# Side-chain substitutions in a nanobody against a Corynebacterium HAD protein

The starting design was a 120-residue nanobody (VHH) modelled against a Corynebacterium protein of the haloacid dehalogenase (HAD) superfamily, subfamily IA. Every structure and binding effect described here was computed, not measured.

Target sequence: MTALLFDLFGVLLTERTDAGRRRVERAIGADESMWPIYEELRPAYNVGDVSDERFWRQVQFRAGLDPIDIPEAVAADWESTSAEDPAMVALVRELIDARVRLGLLTNIPAGLAKQVRAKHGWIDSFDAVTMSCDIGVAKPDPRAFAVAAAALHAGPKELIYVDADPVNVAAANEAGWKAVLFTGPESVRKVLP

Starting design: EVQLVESGGGLVQAGGSLRLSCAASGFTLDGLFATWYRQAPGKEREWVAAIVGEDELFYADSVKGRFTISRDNSKNTVYLQMNSLKPEDTAVYYCNVLVLPSRKSVLSYWGQGTQVTVSS

Predicted starting complex, target first:
Amino acid sequence: MTALLFDLFGVLLTERTDAGRRRVERAIGADESMWPIYEELRPAYNVGDVSDERFWRQVQFRAGLDPIDIPEAVAADWESTSAEDPAMVALVRELIDARVRLGLLTNIPAGLAKQVRAKHGWIDSFDAVTMSCDIGVAKPDPRAFAVAAAALHAGPKELIYVDADPVNVAAANEAGWKAVLFTGPESVRKVLP
Amino acid sequence: EVQLVESGGGLVQAGGSLRLSCAASGFTLDGLFATWYRQAPGKEREWVAAIVGEDELFYADSVKGRFTISRDNSKNTVYLQMNSLKPEDTAVYYCNVLVLPSRKSVLSYWGQGTQVTVSS
């Protein structure tokens, strides 16, 4: 039976909204000019190369901010990305009940990974959970897909990867995995047997 | 006692070869994610080669075609065969192994490193 490997943000959880961006900005005393700095620094944070403290101190320094409350920054960053997509959580619960082999592969820093596991109990029913901060490698690096597939005990013919980012979908297909672009629950249902 | 021990480093002339070994004790290497990293003085640590599970092999562009990673489960050892060595390959080489005691948790082990010096 085919295993399904899901991305997290933009698939099972919603993407950050404009209001979510304002929440992070307020938490650190910044305006929208923080976001290019945040995006530049995020890859090292996602793979566990820098701590919460070092990541937010670098954002603070580069953006010229007054000292920030790092726990508050981490909390705002998490809260702005923690909302479930209800249709997708419902689909995931159906797949769990049907005993479909499920995996998660997500780019996420360690502090947020801890919060995701604590808040979203349905993650505990997945057969494998692969987080970039745990393995030191992030999508679109082909090693990330290989580790997630190995954790599921799934070969290329036994796995379908689902991701909202076309760069990651292309990288997975180029690396020899079947991957589909997520556009909603119907894009997942189309690949079910 | 859990240990990873790198060996096989040394001084070699450009164009030469070395074989590095990473021997595990206190745990079994089979089914693991193993990576060779290197770090030159004043530079950040970078990965060079990785093996995932039984046979998924990966190489950084800078070493592709020259380096080969392999594993011998009977000796509980990961190897890095380095051919056509260049002075820019000079670094301390580290072995990293990720163990998945469950599919949802990860243990990371590092060796102490072995020095490779390539002279012109």

Numbering runs sequentially along each chain and follows no antibody scheme. In the binder's CDR2, Phe58 lay against target Pro142, Arg143 and Ala146, and Val52 against target Ala146 and Val147. Framework Trp47 met target Arg143, while CDR1 Phe33 met target Val147. In CDR3, Leu98, Leu100 and Val106 rested on target Ile135, Ala151 and Asp134, respectively, and Arg103 and Lys104 supplied hydrogen bonds.

Each round altered the reference, meaning the best binder design up to that point.

## 1. Arg103Glu

The Arg103Glu substitution was predicted to reduce affinity sharply. This CDR3 arginine had lain against target Asp127, Ala128 and His153, hydrogen bonding to His153 and the backbones of Val129 and Ala151. The variant could not be placed reliably. A shorter, negative side chain may have lost that reach and been repelled by target Asp127. Arginine stayed.

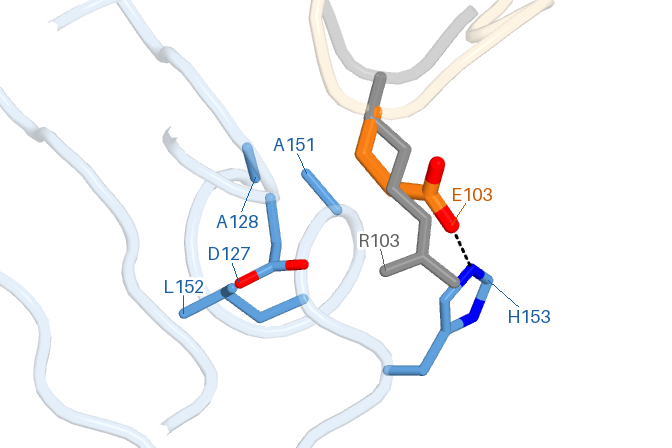
Binder Arg103Glu, old side chain gray and new orange, with target Asp127, Ala128, Ala151 and His153 in blue. The close-ups each come from a single predicted structure, whose polar contacts are dashed; only those that persist from model to model count as bonds in the text.

## 2. Phe58Ile

Swapped into the reference, Phe58Ile severely impaired predicted binding. The ring had covered target Pro142, Arg143 and Ala146, and no dependable pose emerged without it. Isoleucine is also hydrophobic, so this helical surface probably needed phenylalanine's particular shape. The substitution was dropped.

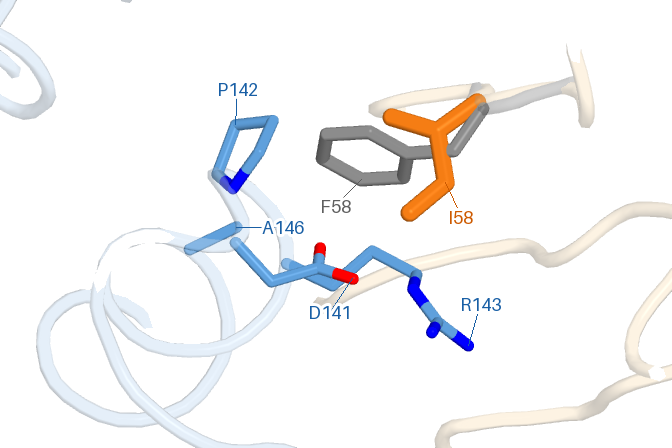
Overlay of binder Phe58Ile beside target Pro142, Arg143 and Ala146.

## 3. Phe33Leu and Ser108Gly

Placed together in the reference, Phe33Leu and Ser108Gly appeared highly unfavorable to modelled binding. Phe33 had touched target Val147, whereas CDR3 Ser108 had no consistent partner. The variant's placement was uncertain. A lost ring contact or a more flexible CDR3 could have been responsible, and neither substitution was kept.

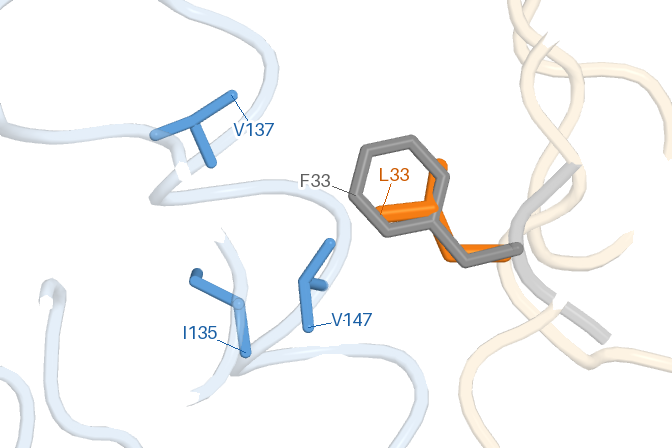
Binder Phe33Leu with target Ile135, Val137 and Val147.

## 4. Val52Leu

The Val52Leu variant was set against the reference, and its computed binding was far inferior. Valine had fitted against target Ala146 and Val147, while leucine gave no trustworthy arrangement. There may have been too little room for a longer side chain so near the helix. Valine was retained.

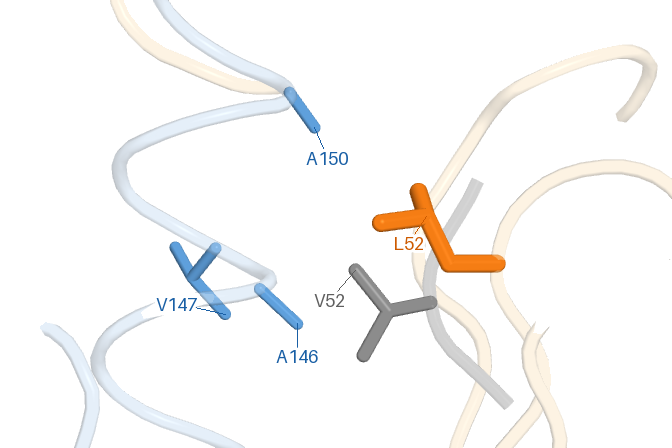
Binder Val52Leu with target Ala146, Val147 and Ala150.

## 5. Phe58Met

Phe58Met yielded a binder predicted to be much looser. The packing against target Pro142, Arg143 and Ala146 gave way to an unresolved pose. A flexible nonpolar chain apparently could not stand in for the rigid, flat phenyl ring, which stayed.

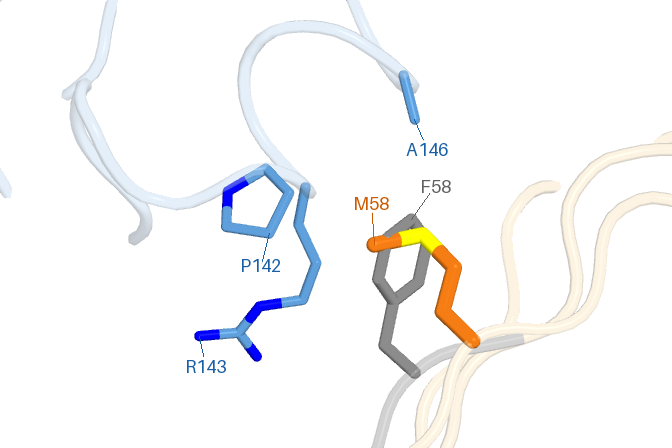
Binder Phe58Met with target Pro142, Arg143 and Ala146.

## 6. Phe58Tyr

The Phe58Tyr substitution greatly reduced predicted affinity. Tyrosine preserved the ring that had met target Pro142, Arg143 and Ala146, yet the complex could no longer be modelled with confidence. Its hydroxyl may have been crowded, or buried without a hydrogen-bond partner. The reference was unchanged.

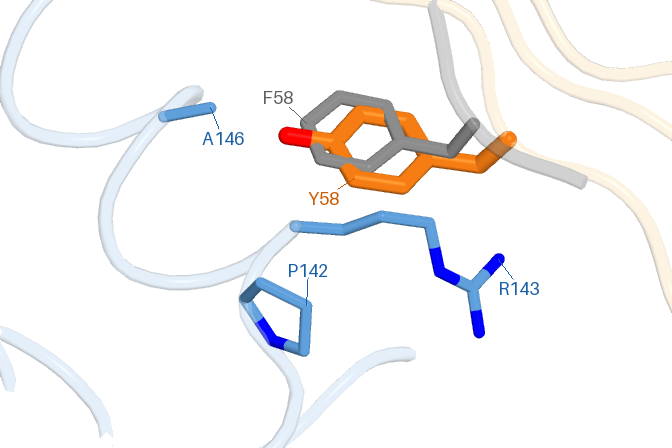
Binder Phe58Tyr with target Pro142, Arg143 and Ala146.

## 7. Glu56Arg

Introduced into the reference, Glu56Arg badly impaired modelled binding. This CDR2 glutamate had only grazed target Ala146 and Trp177, and the variant had no reliable pose. Such light contacts did not explain the loss, though charge reversal or added bulk may have mattered. Glutamate was kept.

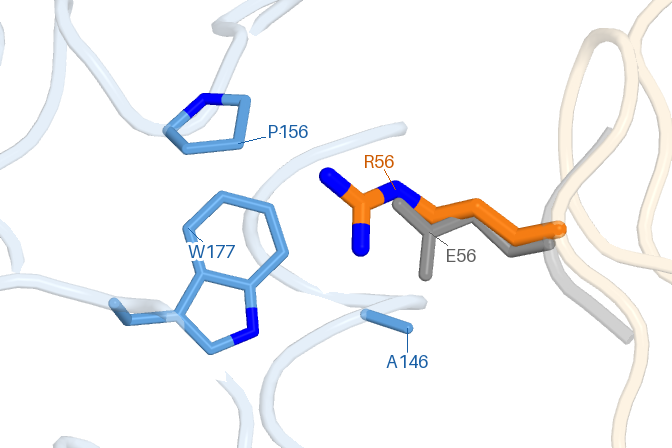
Binder Glu56Arg with target Ala146, Pro156 and Trp177.

## 8. Ser105Gly

Ser105Gly, placed in the reference, appeared favorable to predicted binding. The CDR3 serine had made no lasting contact, while glycine brushed target Arg117 and Asp134. Binder Arg103 also stopped packing against target Asp127. These small changes did not account for the gain, but glycine permits unusual backbone angles and may have eased the loop's fit. The variant became the reference.

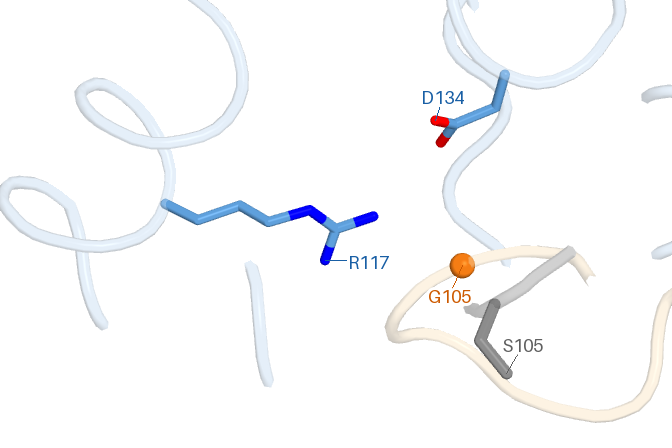
Binder Ser105Gly with target Arg117 and Asp134.

## 9. Gly53Ile

Compared with the reference, the Gly53Ile variant showed far inferior computed binding. Both residues only skimmed target Ala150, so the contacts offered no explanation. A bulky, branched side chain may have strained CDR2 next to binder Val52. Glycine remained.

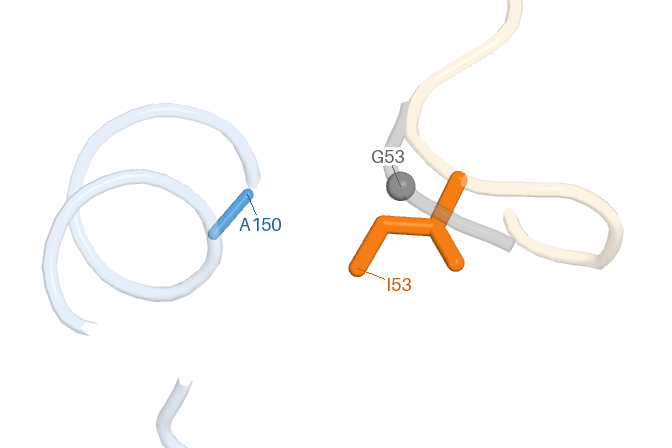
Binder Gly53Ile with target Ala150.

## 10. Phe58Asn

Applied to the reference, Phe58Asn gave a much looser binder in the prediction. No credible pose replaced the ring's contacts with target Pro142, Arg143 and Ala146. A small polar amide presumably covered this patch poorly, again suggesting a specific need for phenylalanine. The substitution was discarded.

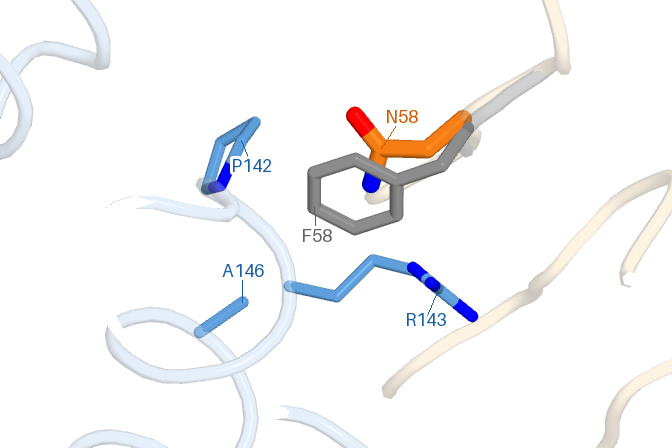
Overlay of binder Phe58Asn beside target Pro142, Arg143 and Ala146.

## 11. Ser102Pro

The Ser102Pro substitution enhanced predicted affinity. Serine had lacked a stable partner, whereas proline lightly touched target Val129, Thr130, Asp134, Ile135 and Ala151. Elsewhere, binder Phe33 gained packing against target Ile135, and binder Lys104 against target Arg117. Proline restricts the backbone and may have held CDR3 in a shape suited to this surface. It was carried forward with Gly105.

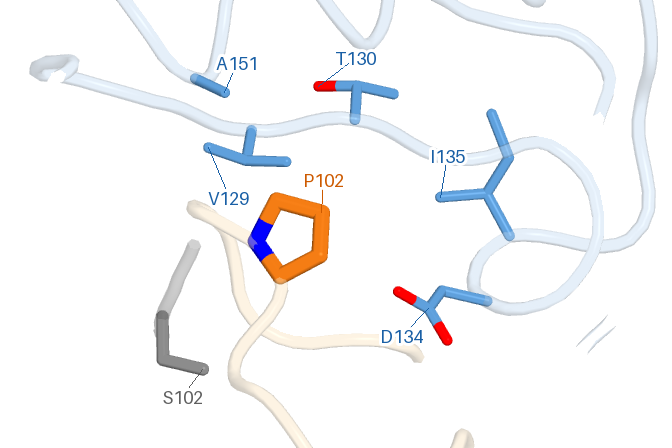
Overlay of binder Ser102Pro beside target Val129, Thr130, Asp134, Ile135 and Ala151.

## 12. Phe33Leu and Phe58Trp

Swapped in together, Phe33Leu and Phe58Trp severely impaired computed binding. Binder Phe33 had by then covered target Ile135, Val137 and Val147, and binder Phe58 still met target Pro142, Arg143 and Ala146. The variant could not be positioned with any certainty. Either the smaller leucine or the larger tryptophan could have spoiled the fit, and both were dropped.

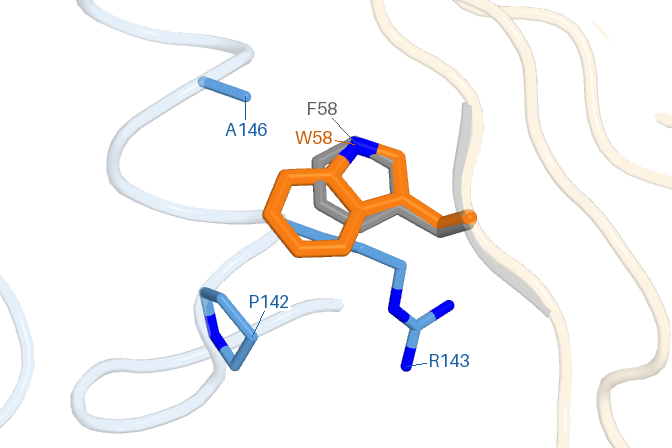
Overlay of binder Phe58Trp beside target Pro142, Arg143 and Ala146.

## 13. Gly31Pro

In the reference, Gly31Pro appeared to favor modelled binding. The CDR1 glycine had made no persistent contact, but proline rested against target His153, and binder Leu100 regained packing against target Ala151. The proline ring offered nonpolar surface and may also have stiffened the loop. It joined Pro102 and Gly105 in the reference.

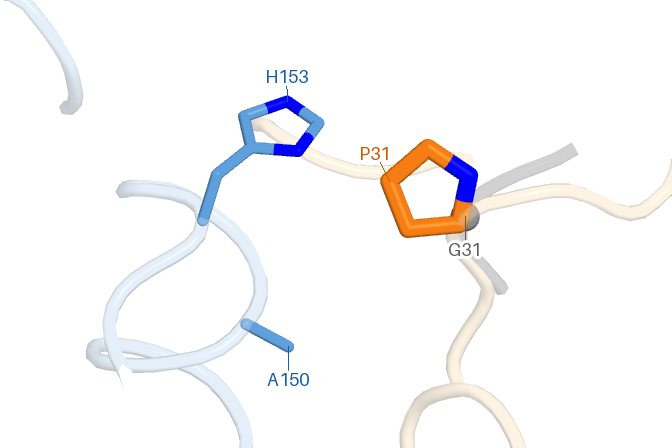
Binder Gly31Pro with target Ala150 and His153.

## 14. Leu98Arg

Set against the reference, the Leu98Arg variant had inferior predicted binding. Arginine kept leucine's contact with target Ile135 and added hydrogen bonds to the backbones of target Asp134 and Ile135. Binder Pro102 gained a backbone hydrogen bond with target Ala128, but binder Leu100 and Pro101 lost their packing against target Ala150 and Ala151, respectively. The new bonds may not have repaid the lost packing and the cost of partly burying a charge. Leucine stayed.

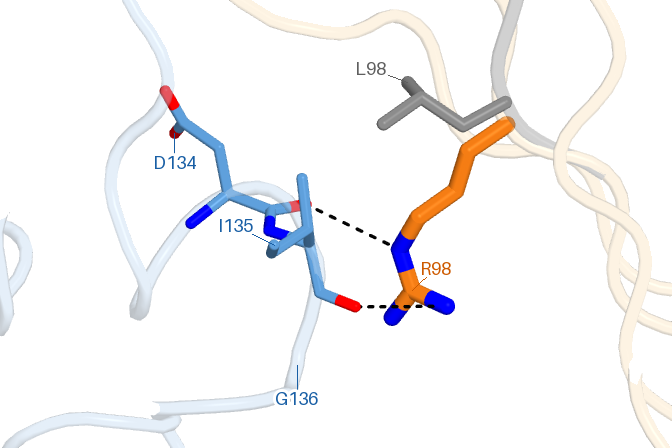
Binder Leu98Arg with target Asp134, Ile135 and Gly136.

## 15. Leu98Ile

Leu98Ile yielded a binder predicted to be roughly equivalent to the reference. Isoleucine still met target Ile135, although the binder shifted. Its Leu32 came onto target Val147, Ala150 and Ala151, while its Pro31 left target His153 and its Leu100 left target Val147 and Ala150. The gains and losses apparently balanced, and the reference kept leucine.

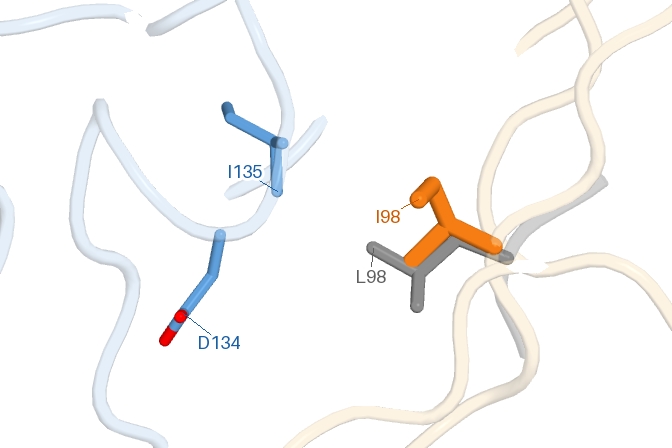
Binder Leu98Ile with target Asp134 and Ile135.

## 16. Leu32Ile and Val106Phe

Together, the Leu32Ile and Val106Phe substitutions enhanced predicted affinity. Neither old residue had held a consistent contact in the reference. In a shifted pose, CDR1 Ile32 lay on target Ala150 and Ala151, and CDR3 Phe106 spanned target Thr130, Asp134, Ile135 and Val147. Binder Phe33 exchanged target Ile135 for Arg143, while binder Pro31 and Leu100 lost target His153 and Val147, respectively. Broader nonpolar coverage probably outweighed those losses, though neither substitution was tested alone. Both were kept.

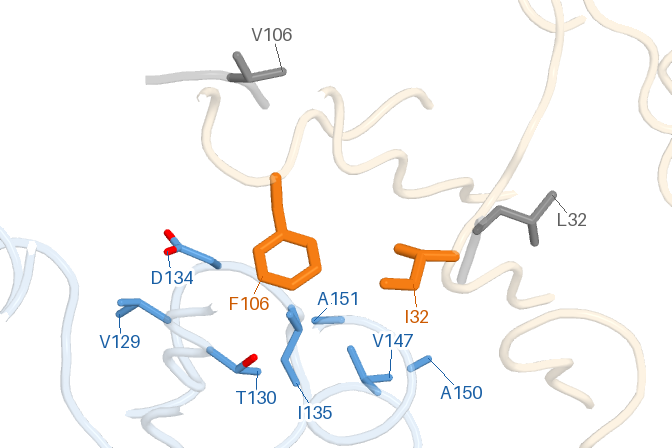
Overlay of binder Leu32Ile and Val106Phe beside target Thr130, Asp134, Ile135, Val147, Ala150 and Ala151.

## The final design and what the predictions favored

The best design combined Gly31Pro, Leu32Ile, Ser102Pro, Ser105Gly and Val106Phe. It was predicted to bind far better than the start, with a confidently modelled interface.

Final design: EVQLVESGGGLVQAGGSLRLSCAASGFTLDPIFATWYRQAPGKEREWVAAIVGEDELFYADSVKGRFTISRDNSKNTVYLQMNSLKPEDTAVYYCNVLVLPPRKGFLSYWGQGTQVTVSS

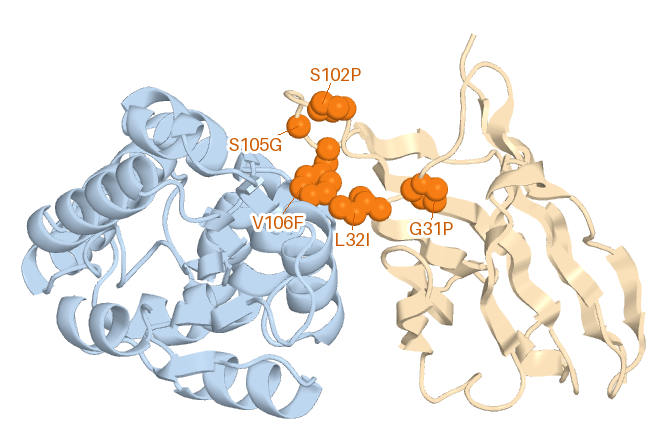
The whole final complex, with the target pale blue, the binder pale orange and side chains that differ from the start as orange spheres.

The predictions favored closely fitted hydrophobic side chains over the target's helical surface from Pro142 to Ala151 and the neighboring patch around Ile135. On the binder, aromatic Phe33, Trp47, Phe58 and Phe106 shared this interface with aliphatic Ile32, Val52, Leu98 and Leu100. Position 58 called specifically for phenylalanine and position 52 preferred valine to leucine, whereas position 98 accepted leucine or isoleucine. In the binder's loops, the models favored proline at 31 and 102 and glycine at 53 and 105, perhaps for their effects on backbone shape.

The changes to avoid, according to the predictions, were replacing binder Phe58 even with a close relative, adding bulk at 52 or 53, reversing the charge of Glu56 or Arg103, and placing arginine at 98 despite its extra hydrogen bonds. Keeping Phe33 also looked prudent, although its replacement was only tested alongside other substitutions.